Client: The target is a Bro-N domain-containing protein from the Terrabacteria group, and the sequence may be only one domain of it: MNLQIFEKKEFGKIRVVEREGQPWFVAKDVCKILDFSNPTETLKRLDNDEVNSTEVTDSLGRSQITNLVNEYGLYSLVLGSRKPEAKQFKRWITKEV
The binder is an 87-residue minibinder, and this is its starting sequence: SLEEEEEEEEEEDEEEEEEASAAMKSLGSSSRKLAKYLMNALLLLRVLRRVFRRRAAGGSAAAARSLRRFQMFERIVKAALRAVLSQ

A model of the two together, with the target as the first chain:
Amino acid sequence: MNLQIFEKKEFGKIRVVEREGQPWFVAKDVCKILDFSNPTETLKRLDNDEVNSTEVTDSLGRSQITNLVNEYGLYSLVLGSRKPEAKQFKRWITKEV
Amino acid sequence: SLEEEEEEEEEEDEEEEEEASAAMKSLGSSSRKLAKYLMNALLLLRVLRRVFRRRAAGGSAAAARSLRRFQMFERIVKAALRAVLSQ
């Protein structure tokens, strides 16, 4: 299982895991960037094929069950957020695009 | 080369991010929250673009399709961010 880490000071880390030739993103890292206070509740809105749970080994060699999201899950998180800011963005899209 | 294109993109991205961050300081509280959300979404999309660009360069047609979708969404998010910053 290949793990890659993308890091910037503005958002910290995003862990990317390759599964069956496709990239999957650690949901907690994505939710932190998008400022979701309850990632578990947020992930319940995703379809079964947008989220998956697997063991991911940390830098200390410990394996932890971790929620992953794929590309479609990412779109759902950005566009489907109940935050006022996300609703404002969606409204902007319908007016300007 | 791919490495040269990525370096140029990152420099341009960094300039845009610095300009946006500076412009956010002059916004009222509500507009600043929206700009921050859009900036965070933009930063996330730029990571995803890098992930899929590397895979598309490896010959994956599925990754190339994903890259085009992320690029389109990135342009939309950036346009929205510009609109908020110009208030």
């Amino acid at each position: 299982m290949n793990l890659q880490i993308f890091e910037k000071k503005e958002f910290g880390k995003i862990r990317v895991v390759e599964r069956e030739g496709q990239p999957w993103f650690v949901a907690k890292d994505v939710c932190k960037i998008l400022d979701f206070s309850n990632p578990t509740e947020t992930l319940k809105r995703l379809d079964n094929d947008e989220v998956n749970s697997t063991e991911v080994t940390d830098s200390l060699g410990r394996s932890q069950i971790t929620n992953l999201v794929n590309e479609y899950g990412l779109y759902s998180l950005v566009l489907g957020s109940r935050k006022p800011e996300a609703k404002q963005f969606k409204r902007w899209i319908t007016k300007e695009v | 080369s791919l490495e040269e294109e990525e370096e140029e993109e990152e420099e341009e991205d960094e300039e845009e991010e610095e300009e946006a961050s500076a412009a956010m300081k002059s916004l009222g509280s509500s507009s600043r929250k929206l700009a921050k959300y859009l900036m965070n979404a933009l930063l996330l999309l730029r990571v995803l673009r890098r992930v899929f660009r590397r895979r598309a360069a490896g010959g994956s047609a599925a990754a190339a399709r994903s890259l085009r979708r992320f690029q389109m969404f990135e342009r939309i998010v950036k346009a929205a961010l510009r609109a908020v910053l110009s208030q």
What is the target, and where does the binder sit?

Consultant: Bro-N domains take their name from the baculovirus Bro proteins. The site here is a mostly greasy surface shared by helices and strands. The target's helices supply Ile33, Leu34, Leu74, Tyr75, Val78, Phe89 and Trp92, while its strands supply Phe6, Phe11, Ile14 and Phe25. Acidic residues dot the surface: Glu10, Glu18, Glu71 and Glu85. The binder has three helices. Helix 2 runs across the middle of the site, helix 3 covers Glu71, Phe89 and Trp92, and helix 1 reaches Lys8. Interfaces and binding effects alike are computed, by scoring structures that a model generated, and nothing is measured. A mutant becomes the new parent sequence only if it is predicted to be beneficial.

Client: What does p.Arg69Lys/p.Ala80Asp do, on helix 3?

Consultant: In the parent sequence, Arg69 forms a salt bridge with target Glu71, and Ala80 sits against target Phe89 and Trp92. The mutant is predicted to be deleterious, and the model no longer places the interface with confidence. A likely reason is that Asp80 brings a charge to an aromatic patch, though the two edits are not separated.

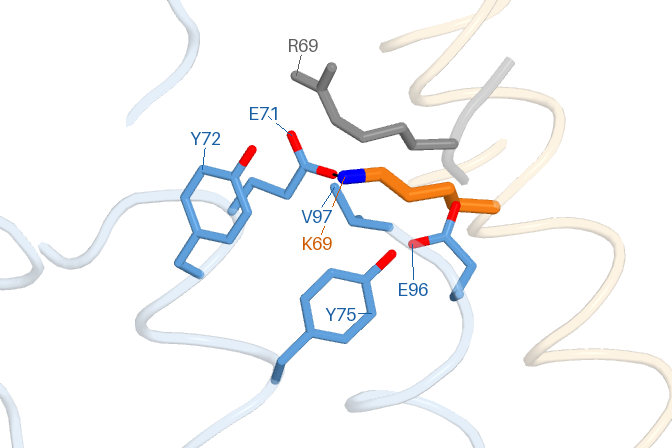
Close-up of p.Arg69Lys near target Glu71, Tyr72 and Tyr75, with the old side chain gray, the new one orange and the target blue. Dashes in these pictures mark polar contacts in a single prediction; only those that persist from model to model count as bonds in the text.

Client: And p.Val47Ile/p.Arg69Phe/p.Ala80Gln?

Consultant: Val47, on helix 2, packs against target Phe6, Phe11 and Ile14. Arg69 and Ala80 have the contacts just described. This mutant, too, is predicted to be deleterious, with no reliable placement to read. Phe69 cannot pair with Glu71 and Gln80 is polar beside aromatics, so either may contribute; the blame cannot be divided.

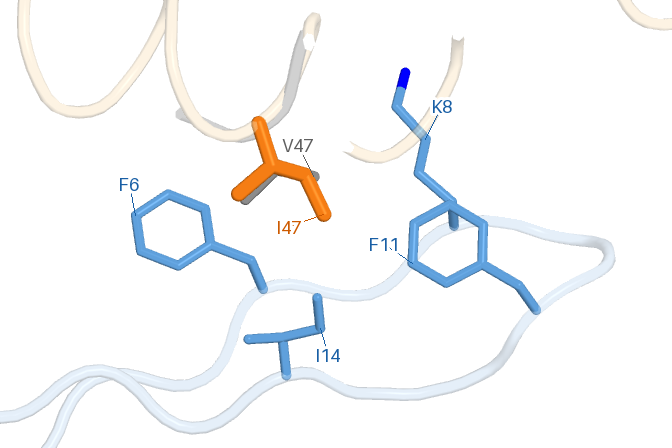
Close-up of p.Val47Ile with target Phe6, Lys8, Phe11 and Ile14.

Client: Next is p.Tyr37Phe/p.Leu44Pro/p.Val47Thr, all on helix 2.

Consultant: The Tyr37 side chain hydrogen-bonds to the backbone of target Val78 and lies on Lys83, Glu85 and Ala86. Leu44 fills a pocket of Val30, Ile33, Leu34 and Leu74, and Val47 is as before. The prediction is deleterious, and the modelled interface becomes uncertain. Proline tends to break helices, so p.Leu44Pro is a natural suspect, but not a proven one.

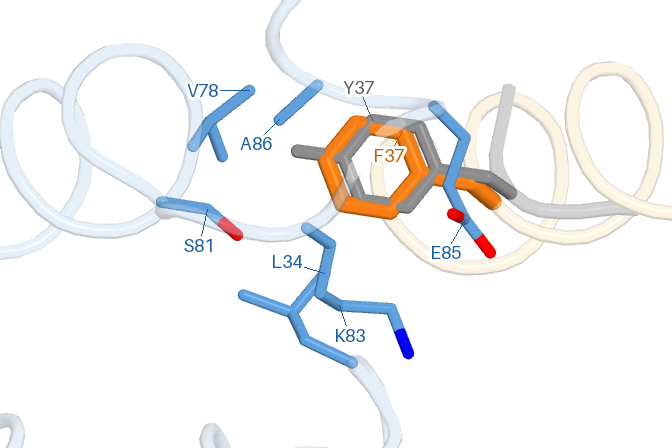
Close-up of p.Tyr37Phe with target Leu34, Val78, Lys83, Glu85 and Ala86.

Client: What about p.Glu17Arg/p.Leu43Ala?

Consultant: Glu17, on helix 1, pairs with target Lys8 but lies close to the like-charged Glu10. Leu43 packs on Glu10 and Phe11. The mutant is predicted to be neutral, so the parent sequence stays. Arg17 now lies on target Glu10, Ala43 keeps only Phe11, and the binder's own Glu10 takes up a salt bridge with target Lys8. That replacement pairing may offset what is lost.

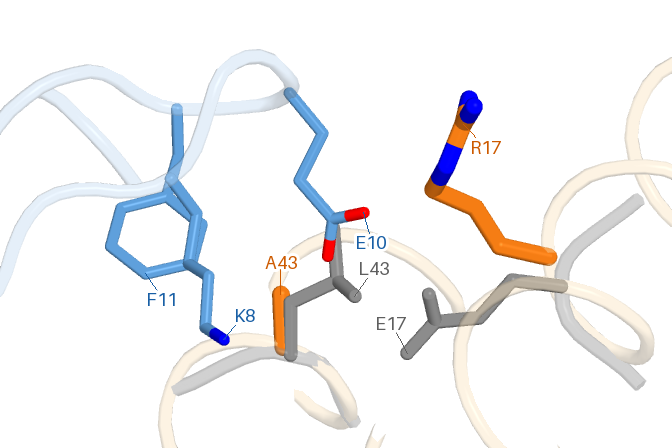
Close-up of p.Glu17Arg and p.Leu43Ala with target Lys8, Glu10 and Phe11.

Client: Then p.Glu17Ser/p.Tyr37Phe/p.Phe73Val?

Consultant: Glu17 and Tyr37 have their original contacts, and Phe73, on helix 3, packs among target Tyr75, Val78, Leu79 and Phe89. Predicted effect: deleterious, without a dependable pose. Valine is smaller than phenylalanine and has no ring, which may leave that cluster underfilled, but the other two edits could matter as well.

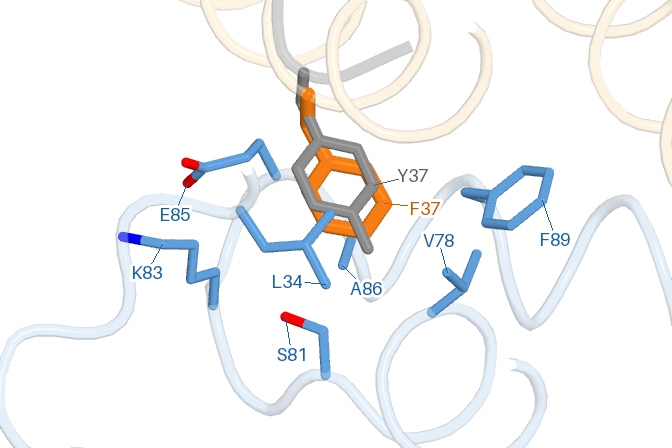
Close-up of p.Tyr37Phe with target Leu34, Val78, Lys83, Glu85, Ala86 and Phe89.

Client: How does p.Leu34Ile/p.Ala80Thr fare?

Consultant: Leu34 lies on target Glu85 and Gln88 at one end of helix 2, and Ala80 on Phe89 and Trp92. This mutant is predicted to be deleterious, and its interface is not confidently modelled. Both changes are modest, and the contacts do not explain the result.

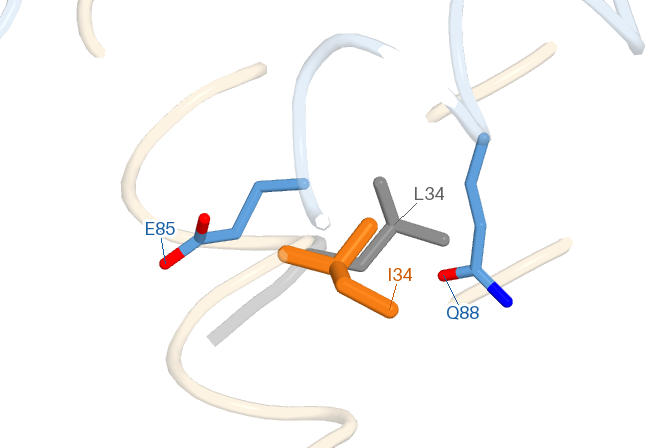
Close-up of p.Leu34Ile with target Glu85 and Gln88.

Client: And p.Asn40Arg/p.Leu44Ile?

Consultant: The Asn40 side chain hydrogen-bonds to the backbone of target Ile33 and also packs on that residue; Leu44 fills its pocket. The model predicts a deleterious effect and loses confidence in the binding mode. Arg40 is larger and charged, so it may not fit where Asn40 did, though p.Leu44Ile is not cleared by this mutant.

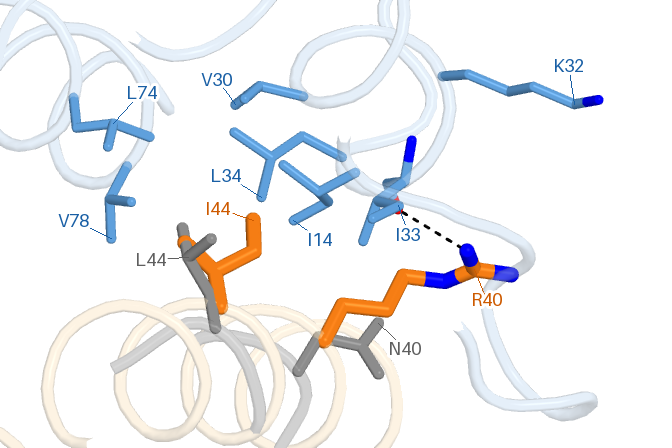
Close-up of p.Asn40Arg and p.Leu44Ile with target Ile14, Val30, Ile33, Leu34 and Leu74.

Client: Now p.Leu44Gln/p.Leu48Met.

Consultant: Leu44 touches target Val30, Ile33, Leu34 and Leu74, and Leu48 touches Phe25 and Leu74. Here the mutant is predicted to be strongly deleterious, again with no trustworthy interface. Glutamine puts a polar group into a greasy pocket, a probable cost, while methionine remains hydrophobic. Still, the pair was only tried together.

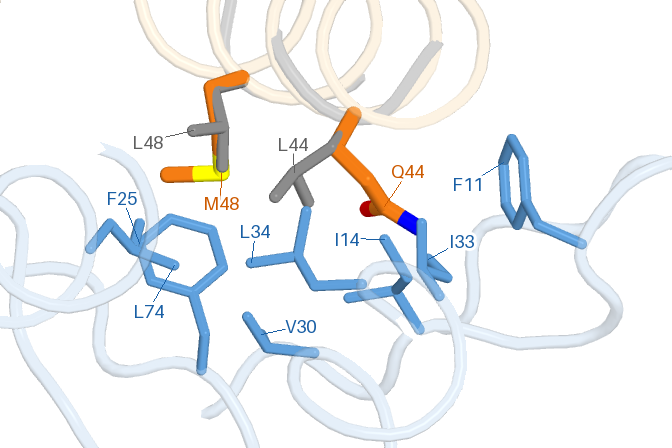
Close-up of p.Leu44Gln and p.Leu48Met, laid onto the parent sequence's pose, with target Phe25, Val30, Ile33, Leu34 and Leu74.

Client: What does p.Ala41Leu do on its own?

Consultant: Ala41, on helix 2, only just reaches target Leu34. The edit is predicted to be beneficial, and p.Ala41Leu joins the parent sequence. Leu41 packs on Leu34, Val78 and Phe89, probably because a larger hydrophobic side chain fills space that alanine leaves open. In exchange, Tyr37 gives up its hydrogen bond to the Val78 backbone.

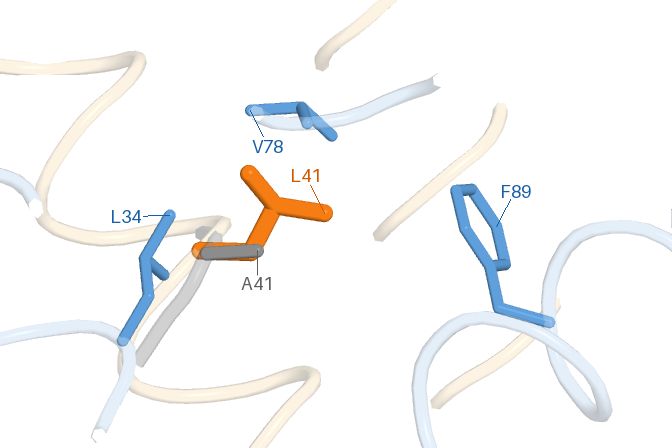
Close-up of p.Ala41Leu with target Leu34, Val78 and Phe89.

Client: On that parent sequence, what of p.Tyr37Phe alone?

Consultant: Tyr37 now lies on target Leu34, Lys83, Glu85 and Ala86. Removing its hydroxyl is predicted to be neutral, so tyrosine stays. Phe37 keeps all four contacts and adds Phe36. With the hydrogen bond already gone, the hydroxyl probably has little left to contribute.

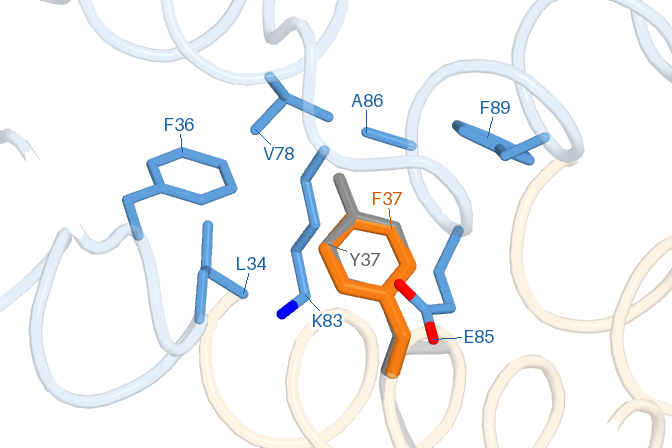
Close-up of p.Tyr37Phe with target Leu34, Phe36, Lys83, Glu85 and Ala86.

Client: And p.Leu44Ile alone?

Consultant: Leu44 currently packs on target Ile14, Leu34 and Leu74. The swap is predicted to be neutral and is not carried forward. Ile44 touches Phe11, Ile14, Ile33 and Leu34, losing Leu74. The two side chains are similar in size and equally greasy, which likely explains the even result.

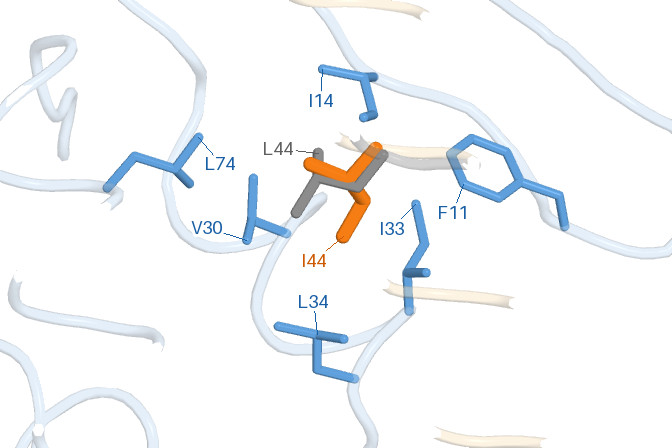
Close-up of p.Leu44Ile with target Phe11, Ile14, Ile33, Leu34 and Leu74.

Client: What about p.Lys33Arg?

Consultant: Lys33, on helix 2, rests on target Glu85. No real change is expected: the edit is predicted to be neutral, and lysine remains. Arg33 stays on Glu85 and is modelled in a salt bridge with it. Both residues are positively charged, so the swap probably preserves the main attraction.

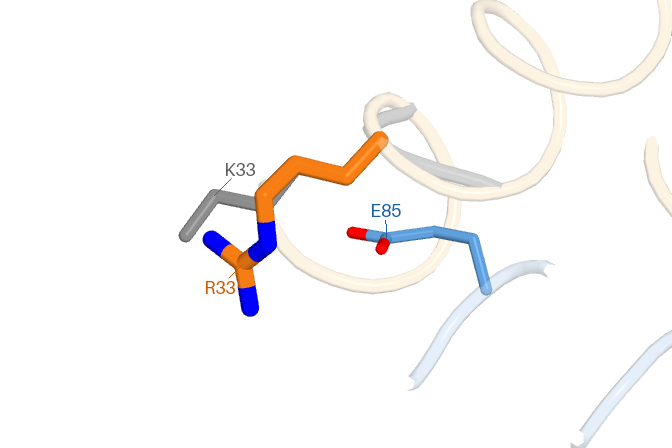
Close-up of p.Lys33Arg with target Glu85.

Client: Then p.Lys33Asn/p.Tyr37Phe/p.Asn40Trp?

Consultant: Lys33 and Tyr37 touch what they did before, and Asn40 hydrogen-bonds to the Ile33 backbone. The combination is predicted to be strongly deleterious, and the interface can no longer be placed reliably. Since p.Tyr37Phe alone is neutral in this same parent sequence, suspicion shifts to the other two: Asn33 loses a positive charge, and Trp40 is far bulkier than asparagine. Which matters more is unresolved.

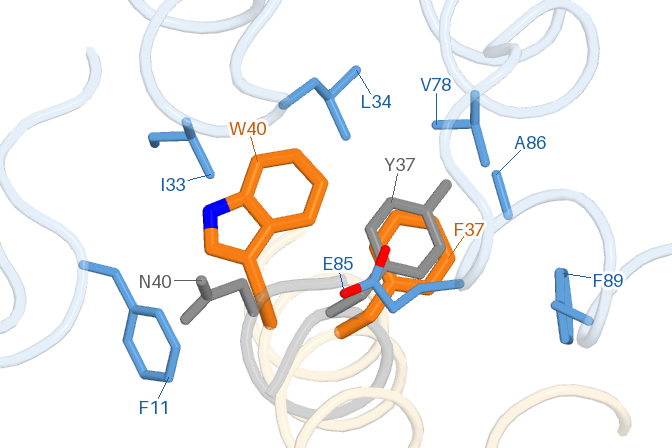
Close-up of p.Tyr37Phe and p.Asn40Trp with target Ile33, Leu34, Glu85, Ala86 and Phe89.

Client: Does p.Arg50Lys matter?

Consultant: Arg50, on helix 2, packs on target Phe6. The edit is predicted to be neutral and is left out. Lys50 keeps the Phe6 contact, plausibly because it too is long and positively charged.

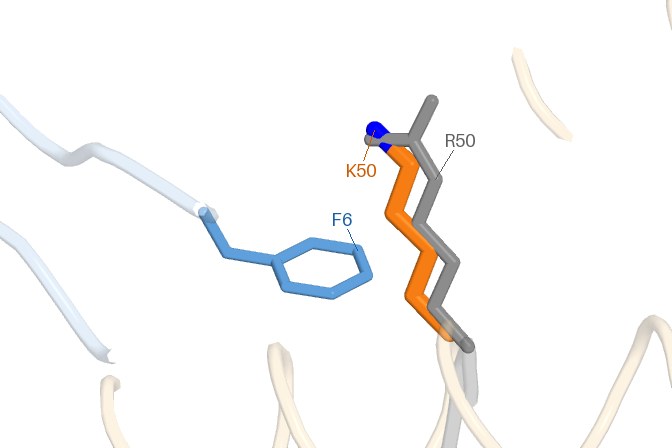
Close-up of p.Arg50Lys with target Phe6.

Client: Next, p.Ser21Arg/p.Leu43Tyr.

Consultant: Ser21, on helix 1, has no steady target contact, and Leu43 packs on Phe11. Together the edits are predicted to be beneficial, and both enter the parent sequence. Arg21 lies on target Glu10, its opposite in charge, and Tyr43 spreads over Lys8, Phe11, Ile14 and Ile33. Added charge attraction and a larger aromatic surface are likely contributors, in unknown shares.

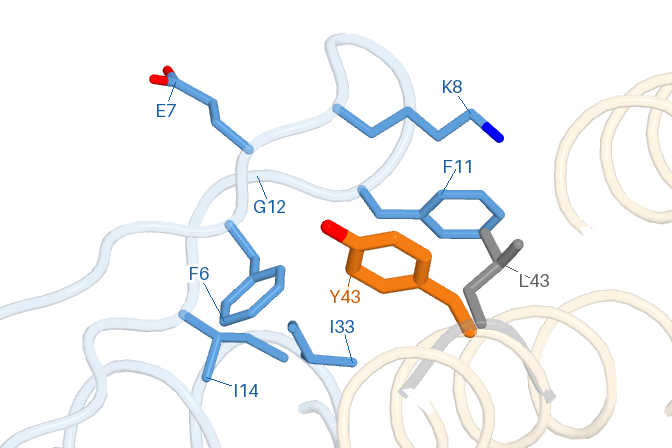
Close-up of p.Leu43Tyr with target Lys8, Phe11, Ile14 and Ile33.

Client: And p.Tyr37Phe/p.Phe70Ala/p.Ala79Ser?

Consultant: Tyr37 now packs on target Glu85, Ala86 and Phe89; on helix 3, Phe70 packs on Glu71 and Tyr75, and Ala79 on Trp92. This mutant is predicted to be beneficial, and all three edits are carried forward. Phe37 touches Leu34, Lys83, Glu85 and Ala86, Ser79 stays on Trp92, and Ala70 is barely within reach of Tyr75. The contacts do not clearly explain the gain, since Phe70 gives up packing.

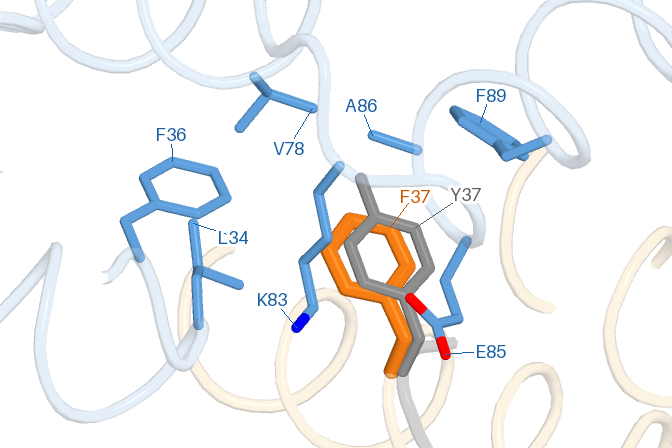
Close-up of p.Tyr37Phe with target Leu34, Lys83, Glu85, Ala86 and Phe89.

Client: What about p.Lys33Arg/p.Phe52Leu/p.Ala80Thr?

Consultant: Lys33 lies on target Glu85, Phe52 on Pro23 and Glu71, and Ala80 on Phe89 and Trp92. The mutant is predicted to be neutral, so the parent sequence is unchanged. Arg33 gains a salt bridge with Glu85, Leu52 keeps only Pro23, and Thr80 holds both aromatics. The small gains and losses may simply balance.

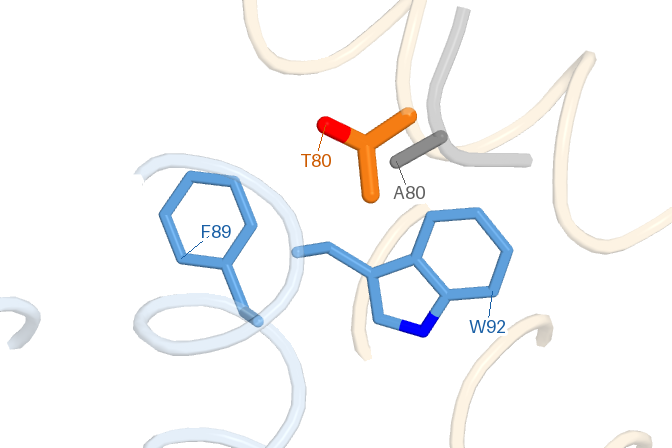
Close-up of p.Ala80Thr with target Phe89 and Trp92.

Client: Which sequence is best overall?

Consultant: It is the parent sequence carrying p.Ser21Arg/p.Tyr37Phe/p.Ala41Leu/p.Leu43Tyr/p.Phe70Ala/p.Ala79Ser, predicted to be strongly beneficial relative to the start: SLEEEEEEEEEEDEEEEEEARAAMKSLGSSSRKLAKFLMNLLYLLRVLRRVFRRRAAGGSAAAARSLRRAQMFERIVKSALRAVLSQ

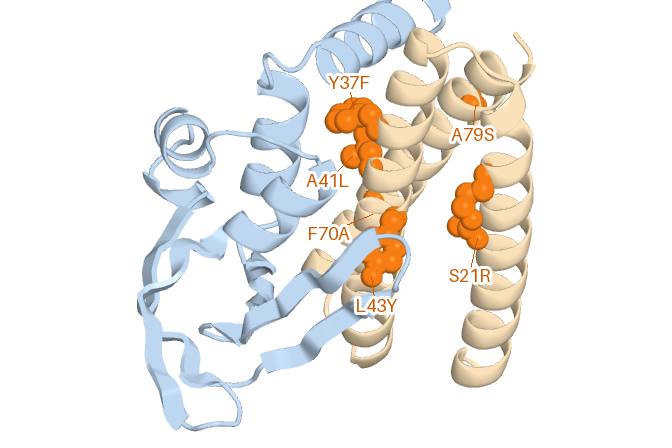
The whole final complex, target pale blue and binder pale orange, with the side chains that differ from the start as orange spheres.

Client: So what does this target want from a binder?

Consultant: The predictions favor a greasy face on helix 2. Leucine at 41 is the clearest lesson, because that edit was tested alone. Position 44 accepts leucine or isoleucine, while proline and glutamine appear only in deleterious mutants. Position 43 tolerates alanine alongside p.Glu17Arg, but tyrosine belongs to a beneficial pair. Position 37 suits a flat aromatic, with or without the hydroxyl.

Around that face, charge should complement the target. Lysine or arginine at 33 suits Glu85, and either works at 50. Arg21 faces Glu10, and Arg55 pairs with Glu18, though position 55 was never varied. Arg69 pairs with Glu71, and both mutants that replace it are deleterious, always with other edits present. Asn40 looks worth keeping for its hydrogen bond to the Ile33 backbone, since arginine and tryptophan there occur only in deleterious combinations.

On helix 3, small residues at 79 and 80 suit Phe89 and Trp92. Aspartate and glutamine at 80 are best avoided, and threonine gives mixed results. Phe73 is probably worth keeping, whereas a large aromatic at 70 seems unnecessary.